# Substitutions in a minibinder against a bacterial NTF2 family protein

The target is a bacterial protein of the nuclear transport factor 2 family.

Target sequence: MRPTVETLIKQAYTAFNNRDIDAVLMLMTPDVHWPNGWEGGYVEGHDDVRAYWTRQWKELDPYVQPISIHQREDEKIVVNVRQQVKDKHGKPLFNGMVKHIYTIESGLIKSMEIEY

Starting binder: SRREELQQLADFYALRVRVSRRYLEEMIEAFIRTRGTRSPEERRRQLEAIIELKANIQKFYRAYQQLKRELAQ

A model of the two together, with the target as the first chain:
Amino acid sequence: MRPTVETLIKQAYTAFNNRDIDAVLMLMTPDVHWPNGWEGGYVEGHDDVRAYWTRQWKELDPYVQPISIHQREDEKIVVNVRQQVKDKHGKPLFNGMVKHIYTIESGLIKSMEIEY
Amino acid sequence: SRREELQQLADFYALRVRVSRRYLEEMIEAFIRTRGTRSPEERRRQLEAIIELKANIQKFYRAYQQLKRELAQ
Repeated sequence: MRPTVETLIKQAYTAFNNRDIDAVLMLMTPDVHWPNGWEGGYVEGHDDVRAYWTRQWKELDPYVQPISIHQREDEKIVVNVRQQVKDKHGKPLFNGMVKHIYTIESGLIKSMEIEY
Repeated sequence: SRREELQQLADFYALRVRVSRRYLEEMIEAFIRTRGTRSPEERRRQLEAIIELKANIQKFYRAYQQLKRELAQ
């Protein structure tokens, strides 16, 4: 795995945890294919990702910690993630491990899939 | 452990149901509120999104129920 890809992925999690939507979107292709992890299906492109995360953060306070990052034989990037979710009052709602599987295109995030 | 993994997944689906039901309420309210202010095409897309979310909620709830049954064994 190229160091620039690992840096890209780590930057995405840092920006998300800081609620810096613009910083995260700058790491994604304009036509990114992103999972709607809570409501099902996918969102497409920067505007739809922004709308999805904005709506999520009204109700949830997620924190996503990359535990390990490695490149799979098909060149996709697999990240094992500790996901912690609280409500807006700090009450814990979910804490668990998930996998995020990224496809990179031209140095940017083209798509992601979630495996539980 | 396998039991811990099943419990984590059950908790996840329970949260998906909760979040999705709240969003469904918002979508239905918006659909009613914007009656007469949206094009027929926009109204169709709103209704299709509502129907899809309702189907997802049913799917998430069934997954949750199955996981709870497995945990009870």

Nothing here comes from a binding experiment; every structure and outcome is a prediction.

## The second helix and the region around target E39

Round 1 changes K to E at position 59, in the binder's second helix, where the lysine has no lasting contact with the target. Predicted binding is much weaker. The glutamate makes no lasting contact either, but the first helix rearranges: binder Q8 and D11 reach target P92 and K91, while Q8 loses target G96 and M97, and binder L9 loses target Y116. The contacts do not explain this distant effect.

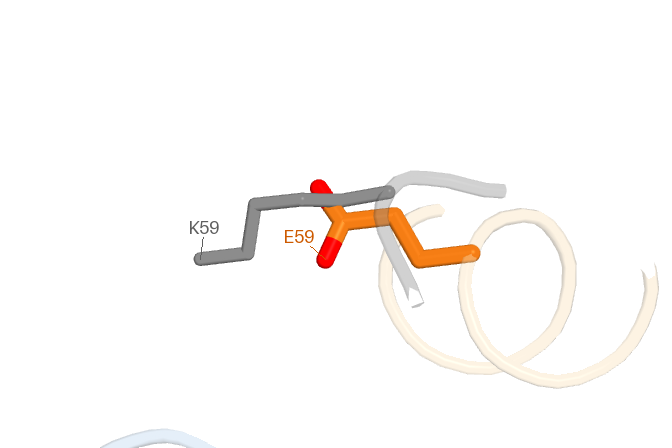
K to E at position 59, with no target residue near enough to draw; close-ups show the old side chain in gray, the new in orange and target residues in blue. Dashes in these pictures mark polar contacts in a single prediction; some don't hold up in repeat predictions, and the text doesn't count them.

Round 2 changes Y to R at position 23, in the first helix. The tyrosine rests against target E39 and R55 and hydrogen-bonds to R55. The result is a predicted gain, and R23 enters the running best. The arginine touches the same residues, but lacks the hydrogen bond and brings a positive charge near R55. Proximity to acidic E39 may outweigh these costs, although no salt bridge appears.

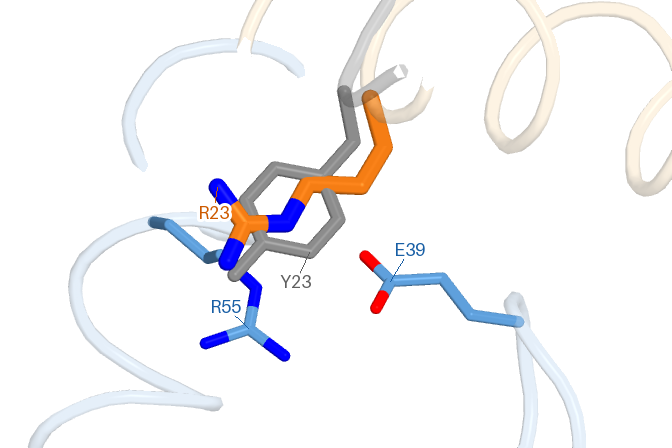
Y to R at position 23, beside target E39 and R55.

## The middle of the first helix

Round 3 combines L to Q at position 15 with F to S at position 60. The leucine, in the first helix, contacts target W38 and L93, and the phenylalanine, in the second, lies against target E39. The pair is predicted to be highly damaging. The binder can no longer be placed reliably on the target. Both substitutions trade a hydrophobic side chain for a polar one, and either could be responsible.

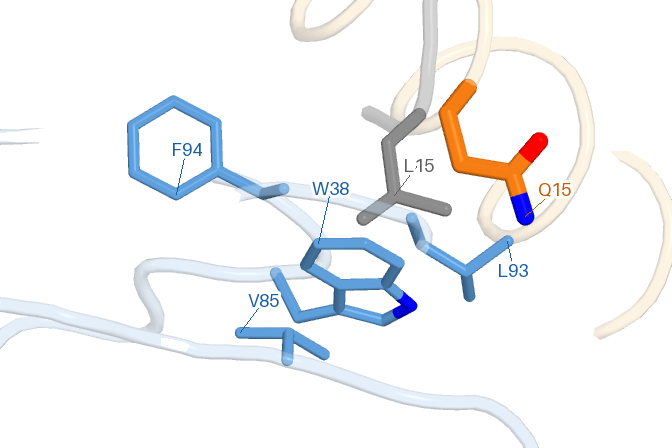
L to Q at position 15, with target W38, V85, L93 and F94.

Round 4 brings V to I at position 19 and E to A at position 70. The valine sits against target W38 and L60, while the glutamate, in the second helix, is clear of the target. The pair is predicted to be tolerated, without a gain, and the running best stands. I19 keeps the valine's partners, so its extra carbon seems to fit while adding little. Elsewhere, binder Q8 loses target F94 and its hydrogen bond to M97.

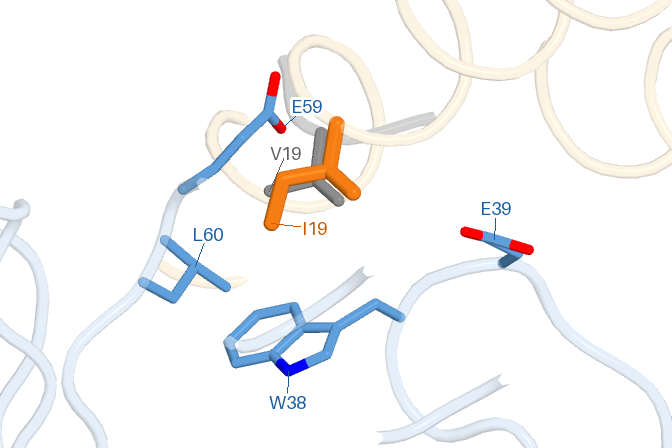
V to I at position 19, among target W38, E39, E59 and L60.

Round 5 again changes V to I at position 19, beside target W38 and L60, now with F to H at position 60, where the ring rests on target E39. This gives a predicted loss. I19 keeps its partners and Q8 again loses its bond to M97, but H60 only grazes target W38, E39 and G40. Since I19 is tolerated in round 4, the smaller, more polar ring of histidine is the likelier cause.

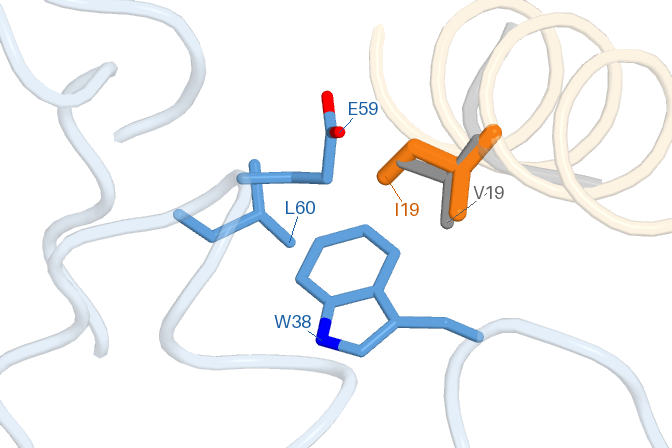
V to I at position 19, with target W38, E59 and L60.

Round 6 makes a single substitution, L to Y at position 15, where the leucine meets target W38 and L93. It is predicted to destabilize the complex severely. No dependable binding arrangement emerges. A rigid ring with a hydroxyl tip is probably too bulky for this hydrophobic patch.

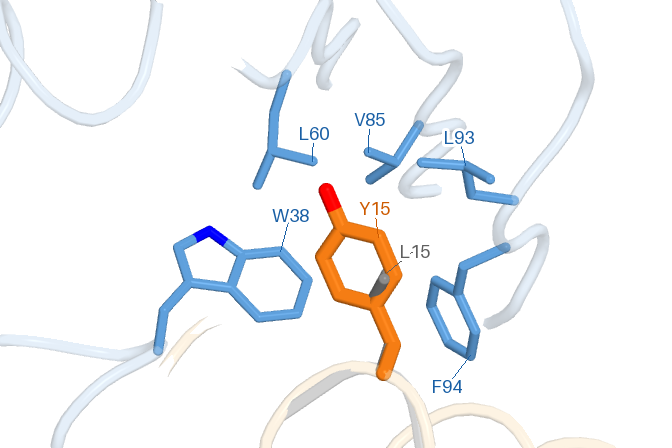
L to Y at position 15, the variant laid onto the earlier design's pose, with target W38, L60, V85, L93 and F94.

## The target strand from L93 to M97

Round 7 pairs Q to F at position 8 with L to R at position 53. The glutamine, early in the first helix, touches target F94 and G96 and hydrogen-bonds to the M97 backbone. The leucine, in the second helix, touches target E39. A large predicted loss follows. F8 touches only G96 and cannot form side-chain hydrogen bonds, while R53 stays against E39 and bonds to its backbone. An aromatic ring may suit the exposed strand poorly, or arginine may be a poor replacement for the hydrophobic leucine; this round cannot separate the two.

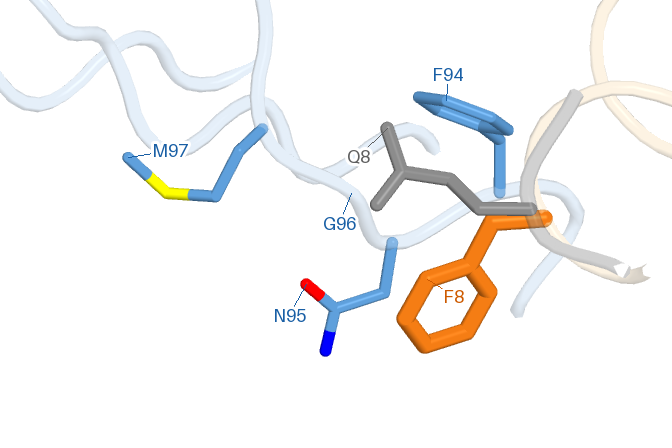
Q to F at position 8, along target F94, N95, G96 and M97.

Round 8 changes L to Y at position 9 and D to S at position 11, both in the first helix. The leucine leans on target Y116, and the aspartate just brushes target F94. Predicted binding is far weaker. Y9 meets F94 instead of Y116, S11 brushes L93, and binder Q8 loses its packing against F94 and G96. The larger tyrosine may displace this end of the helix, though the serine could contribute.

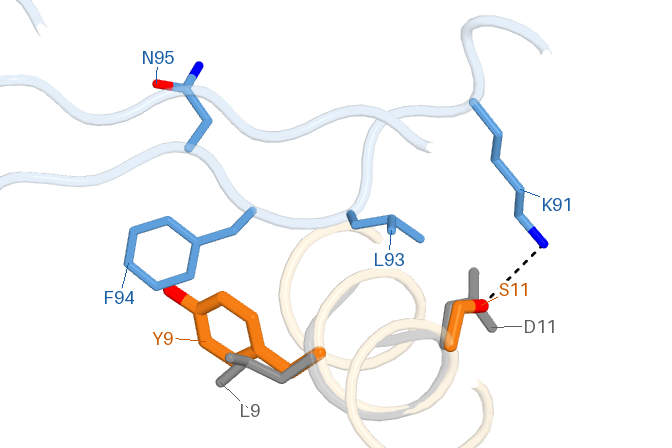
L to Y at position 9 and D to S at position 11, the old binder laid onto the new pose, with target K91, L93, F94 and N95.

Round 9 tests Q to E at position 8 with S to G at position 20. The glutamine contacts target F94, G96 and the M97 backbone, and the serine hydrogen-bonds to the backbone of target W38. Predicted binding is essentially unchanged, so neither is carried forward. E8 retains only G96, and G20 makes no lasting contact. Neither hydrogen bond appears essential, which suggests that the loss in round 7 involves more than the missing bond to M97.

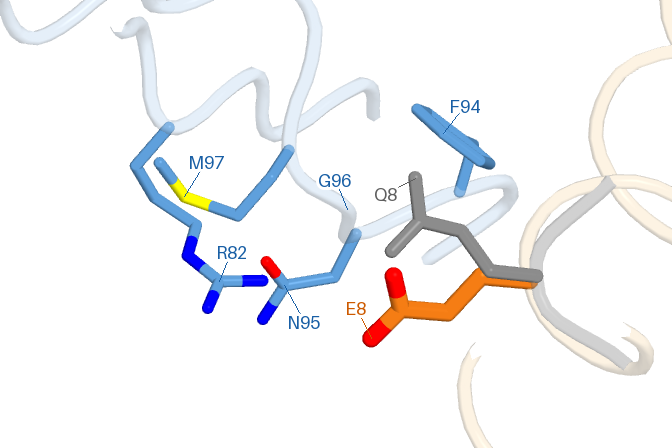
Q to E at position 8, with target R82, F94, N95, G96 and M97.

## The hydrophobic surface around target W38

Round 10 changes F to L at position 12 and M to L at position 27, both in the first helix. The phenylalanine sits among target W38, F94 and Y116, whereas the methionine is away from the interface. The pair is predicted to stabilize the complex, and both join the running best. L12 reaches the same aromatic residues and may fit among them more easily than another ring. L27 stays clear of the target, but an indirect contribution cannot be excluded.

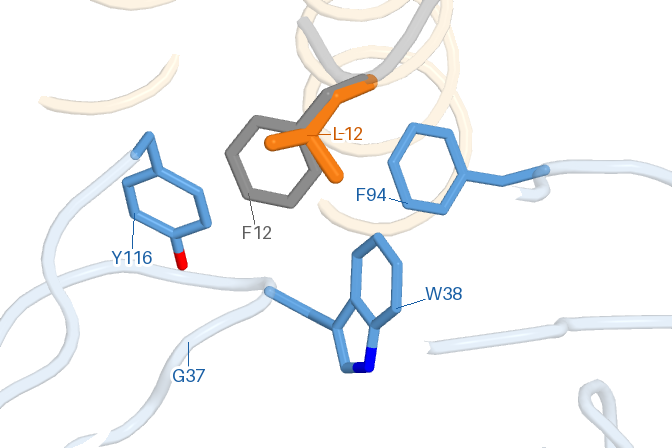
F to L at position 12, among target G37, W38, F94 and Y116.

Round 11 changes L to I at both positions 15 and 53. Here L15 contacts target W38, V85 and L93, and L53 contacts target E39. Predicted binding is stronger, and the running best takes both. I15 keeps the old partners and adds target L60, while I53 remains against E39. Binder Q8 also gains a hydrogen bond to the target N95 backbone, and binder V19 reaches E39. Isoleucine's earlier branching may fill the patch at position 15 better, but the gain belongs to the pair.

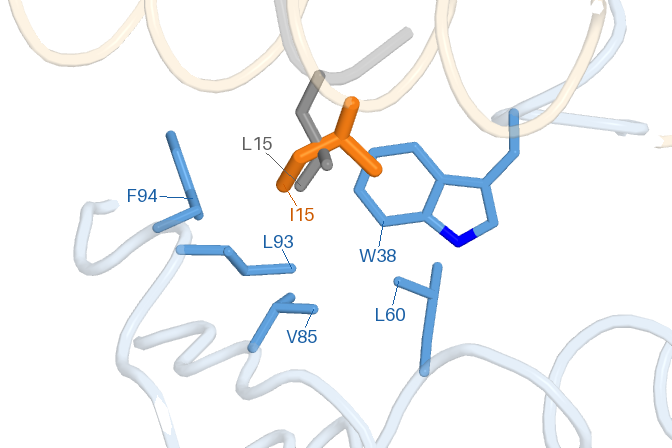
L to I at position 15, with target W38, L60, V85, L93 and F94.

Round 12 changes I to E at position 15, replacing the side chain nestled among target W38, L60, V85 and L93. The substitution is predicted to be very damaging. E15 keeps only W38 and L93, and binder V19 loses target E39, although binder R23 gains a salt bridge to it. The likely cost is burying a charge among hydrophobic residues, in keeping with the loss when glutamine occupies this position in round 3.

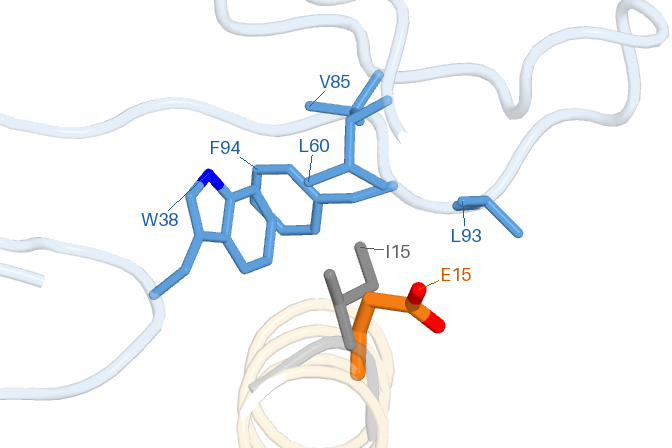
I to E at position 15, with target W38, L60, V85, L93 and F94.

## Acidic target residues E59 and E39

Round 13 changes R to K at position 22, in the first helix, where the arginine lies against target E59 and forms a salt bridge with it. The exchange is predicted to be about neutral, and R22 stays. Lysine still touches E59, without the salt bridge. A nearby positive charge may be enough, or this pairing may simply contribute little.

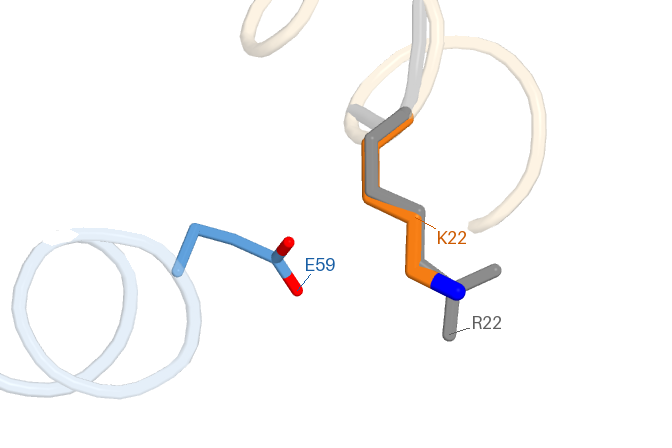
R to K at position 22, next to target E59.

Round 14 changes F to L at position 60, where the ring lies against target E39. The outcome is a large predicted loss. The leucine no longer holds a contact with the target, and new contacts between binder R16 and target Y116 do not compensate. Hydrophobicity alone seems insufficient here; the reach and flat face of phenylalanine probably matter.

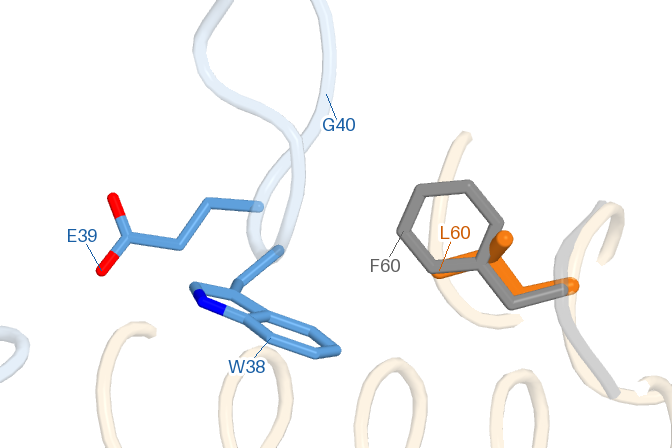
F to L at position 60, near target W38, E39 and G40.

## Target Y116 and the loop from G37 to E39

Round 15 combines D to E at position 11 with L to F at position 12. The aspartate lightly touches target L93 and F94, and the leucine, in the current running best, contacts target F94 and Y116. Together they are predicted to destabilize the complex. E11 only skims L93. F12 adds target W38, but binder I15 loses target V85, so the ring may hinder its neighbor's fit. This agrees with round 10 in pointing to leucine at position 12, though neither round changes it alone.

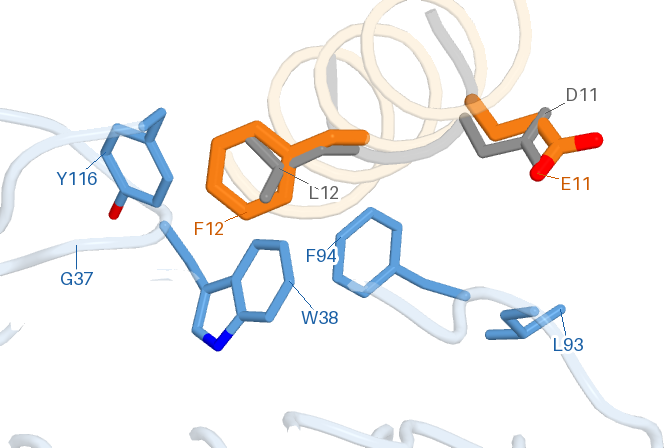
L to F at position 12 and D to E at position 11, with target G37, W38, L93, F94 and Y116.

Round 16 changes L to K at position 9 and R to E at position 16. The leucine touches target Y116, while the arginine, also in the first helix, lies along target W38 and hydrogen-bonds to the G37 backbone. Predicted binding is much weaker. The placement of the binder becomes uncertain. Lysine puts a charge at a hydrophobic contact, and glutamate cannot donate arginine's hydrogen bond, so either could account for the loss.

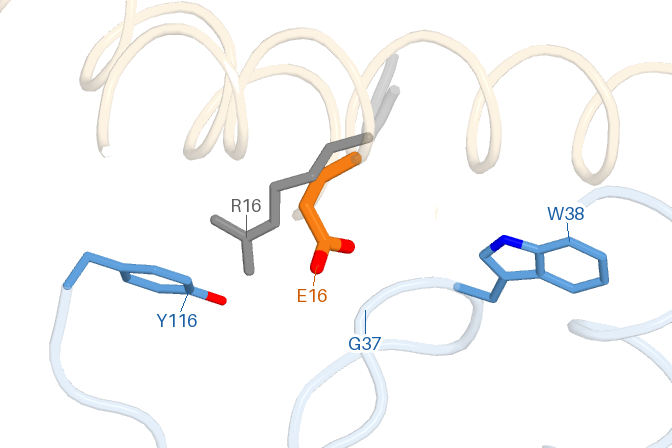
R to E at position 16, with target G37, W38 and Y116.

Round 17 changes I to V at position 53 and F to M at position 60, two side chains that rest against target E39. The pair is predicted to destabilize the complex greatly. The shorter valine loses E39, while the methionine keeps it. Binder I15 also loses target V85, and binder V19 loses target W38. The second helix may help hold the first in place, although the two substitutions cannot be judged separately.

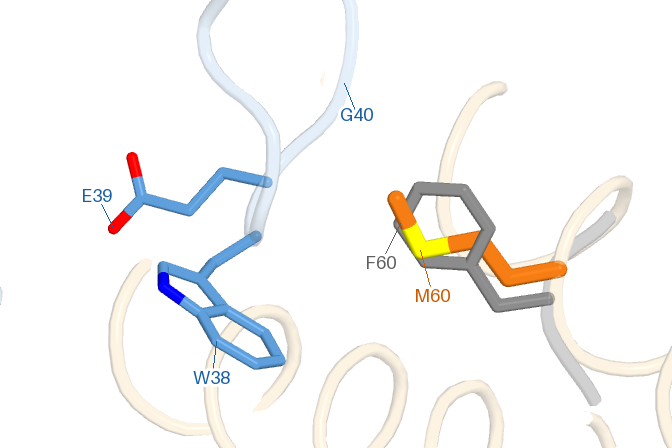
F to M at position 60, near target W38, E39 and G40.

## What this target wants from a binder

The overall best is the design from round 11. It carries F to L at position 12, L to I at positions 15 and 53, Y to R at position 23 and M to L at position 27. Its predicted binding is much stronger than that of the starting binder, and its interface is modelled with confidence.

Final binder: SRREELQQLADLYAIRVRVSRRRLEELIEAFIRTRGTRSPEERRRQLEAIIEIKANIQKFYRAYQQLKRELAQ

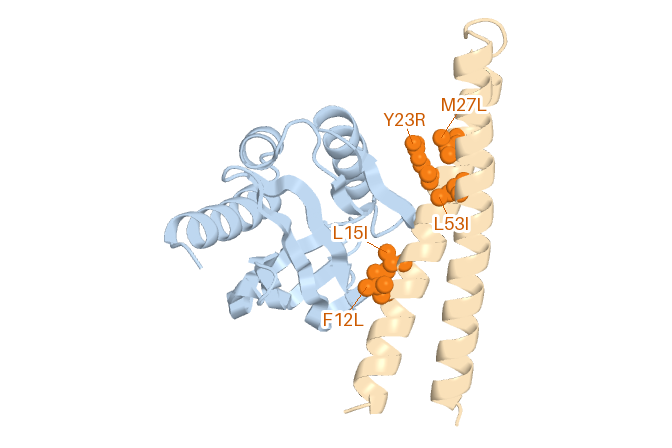
The final complex, with the target in pale blue, the binder in pale orange and the side chains that differ from the start as orange spheres.

The predictions favor medium-sized aliphatic side chains along the binder's first helix: leucine at positions 9 and 12 against target Y116 and F94, isoleucine at 15 among target W38, L60, V85 and L93, and valine or isoleucine at 19 against target W38 and L60. Position 15 appears especially selective, with either tyrosine or glutamate alone causing a large predicted loss.

Around this core, they favor arginine at position 23 near target E39, and accept arginine or lysine at 22 beside target E59. Binder R16, which contacts target G37 and W38, is worth keeping, though it is never changed alone. The hydrogen bonds from positions 8 and 20 look dispensable.

On the second helix, the predictions favor phenylalanine at position 60 and, less certainly, isoleucine at 53, both against target E39. Binder N56 bonds to the backbone of that residue but is untested. The predictions argue against bulk or charge at position 15, against smaller or non-aromatic side chains at 60, and against glutamate at binder position 59, even though that position has no lasting contact with the target.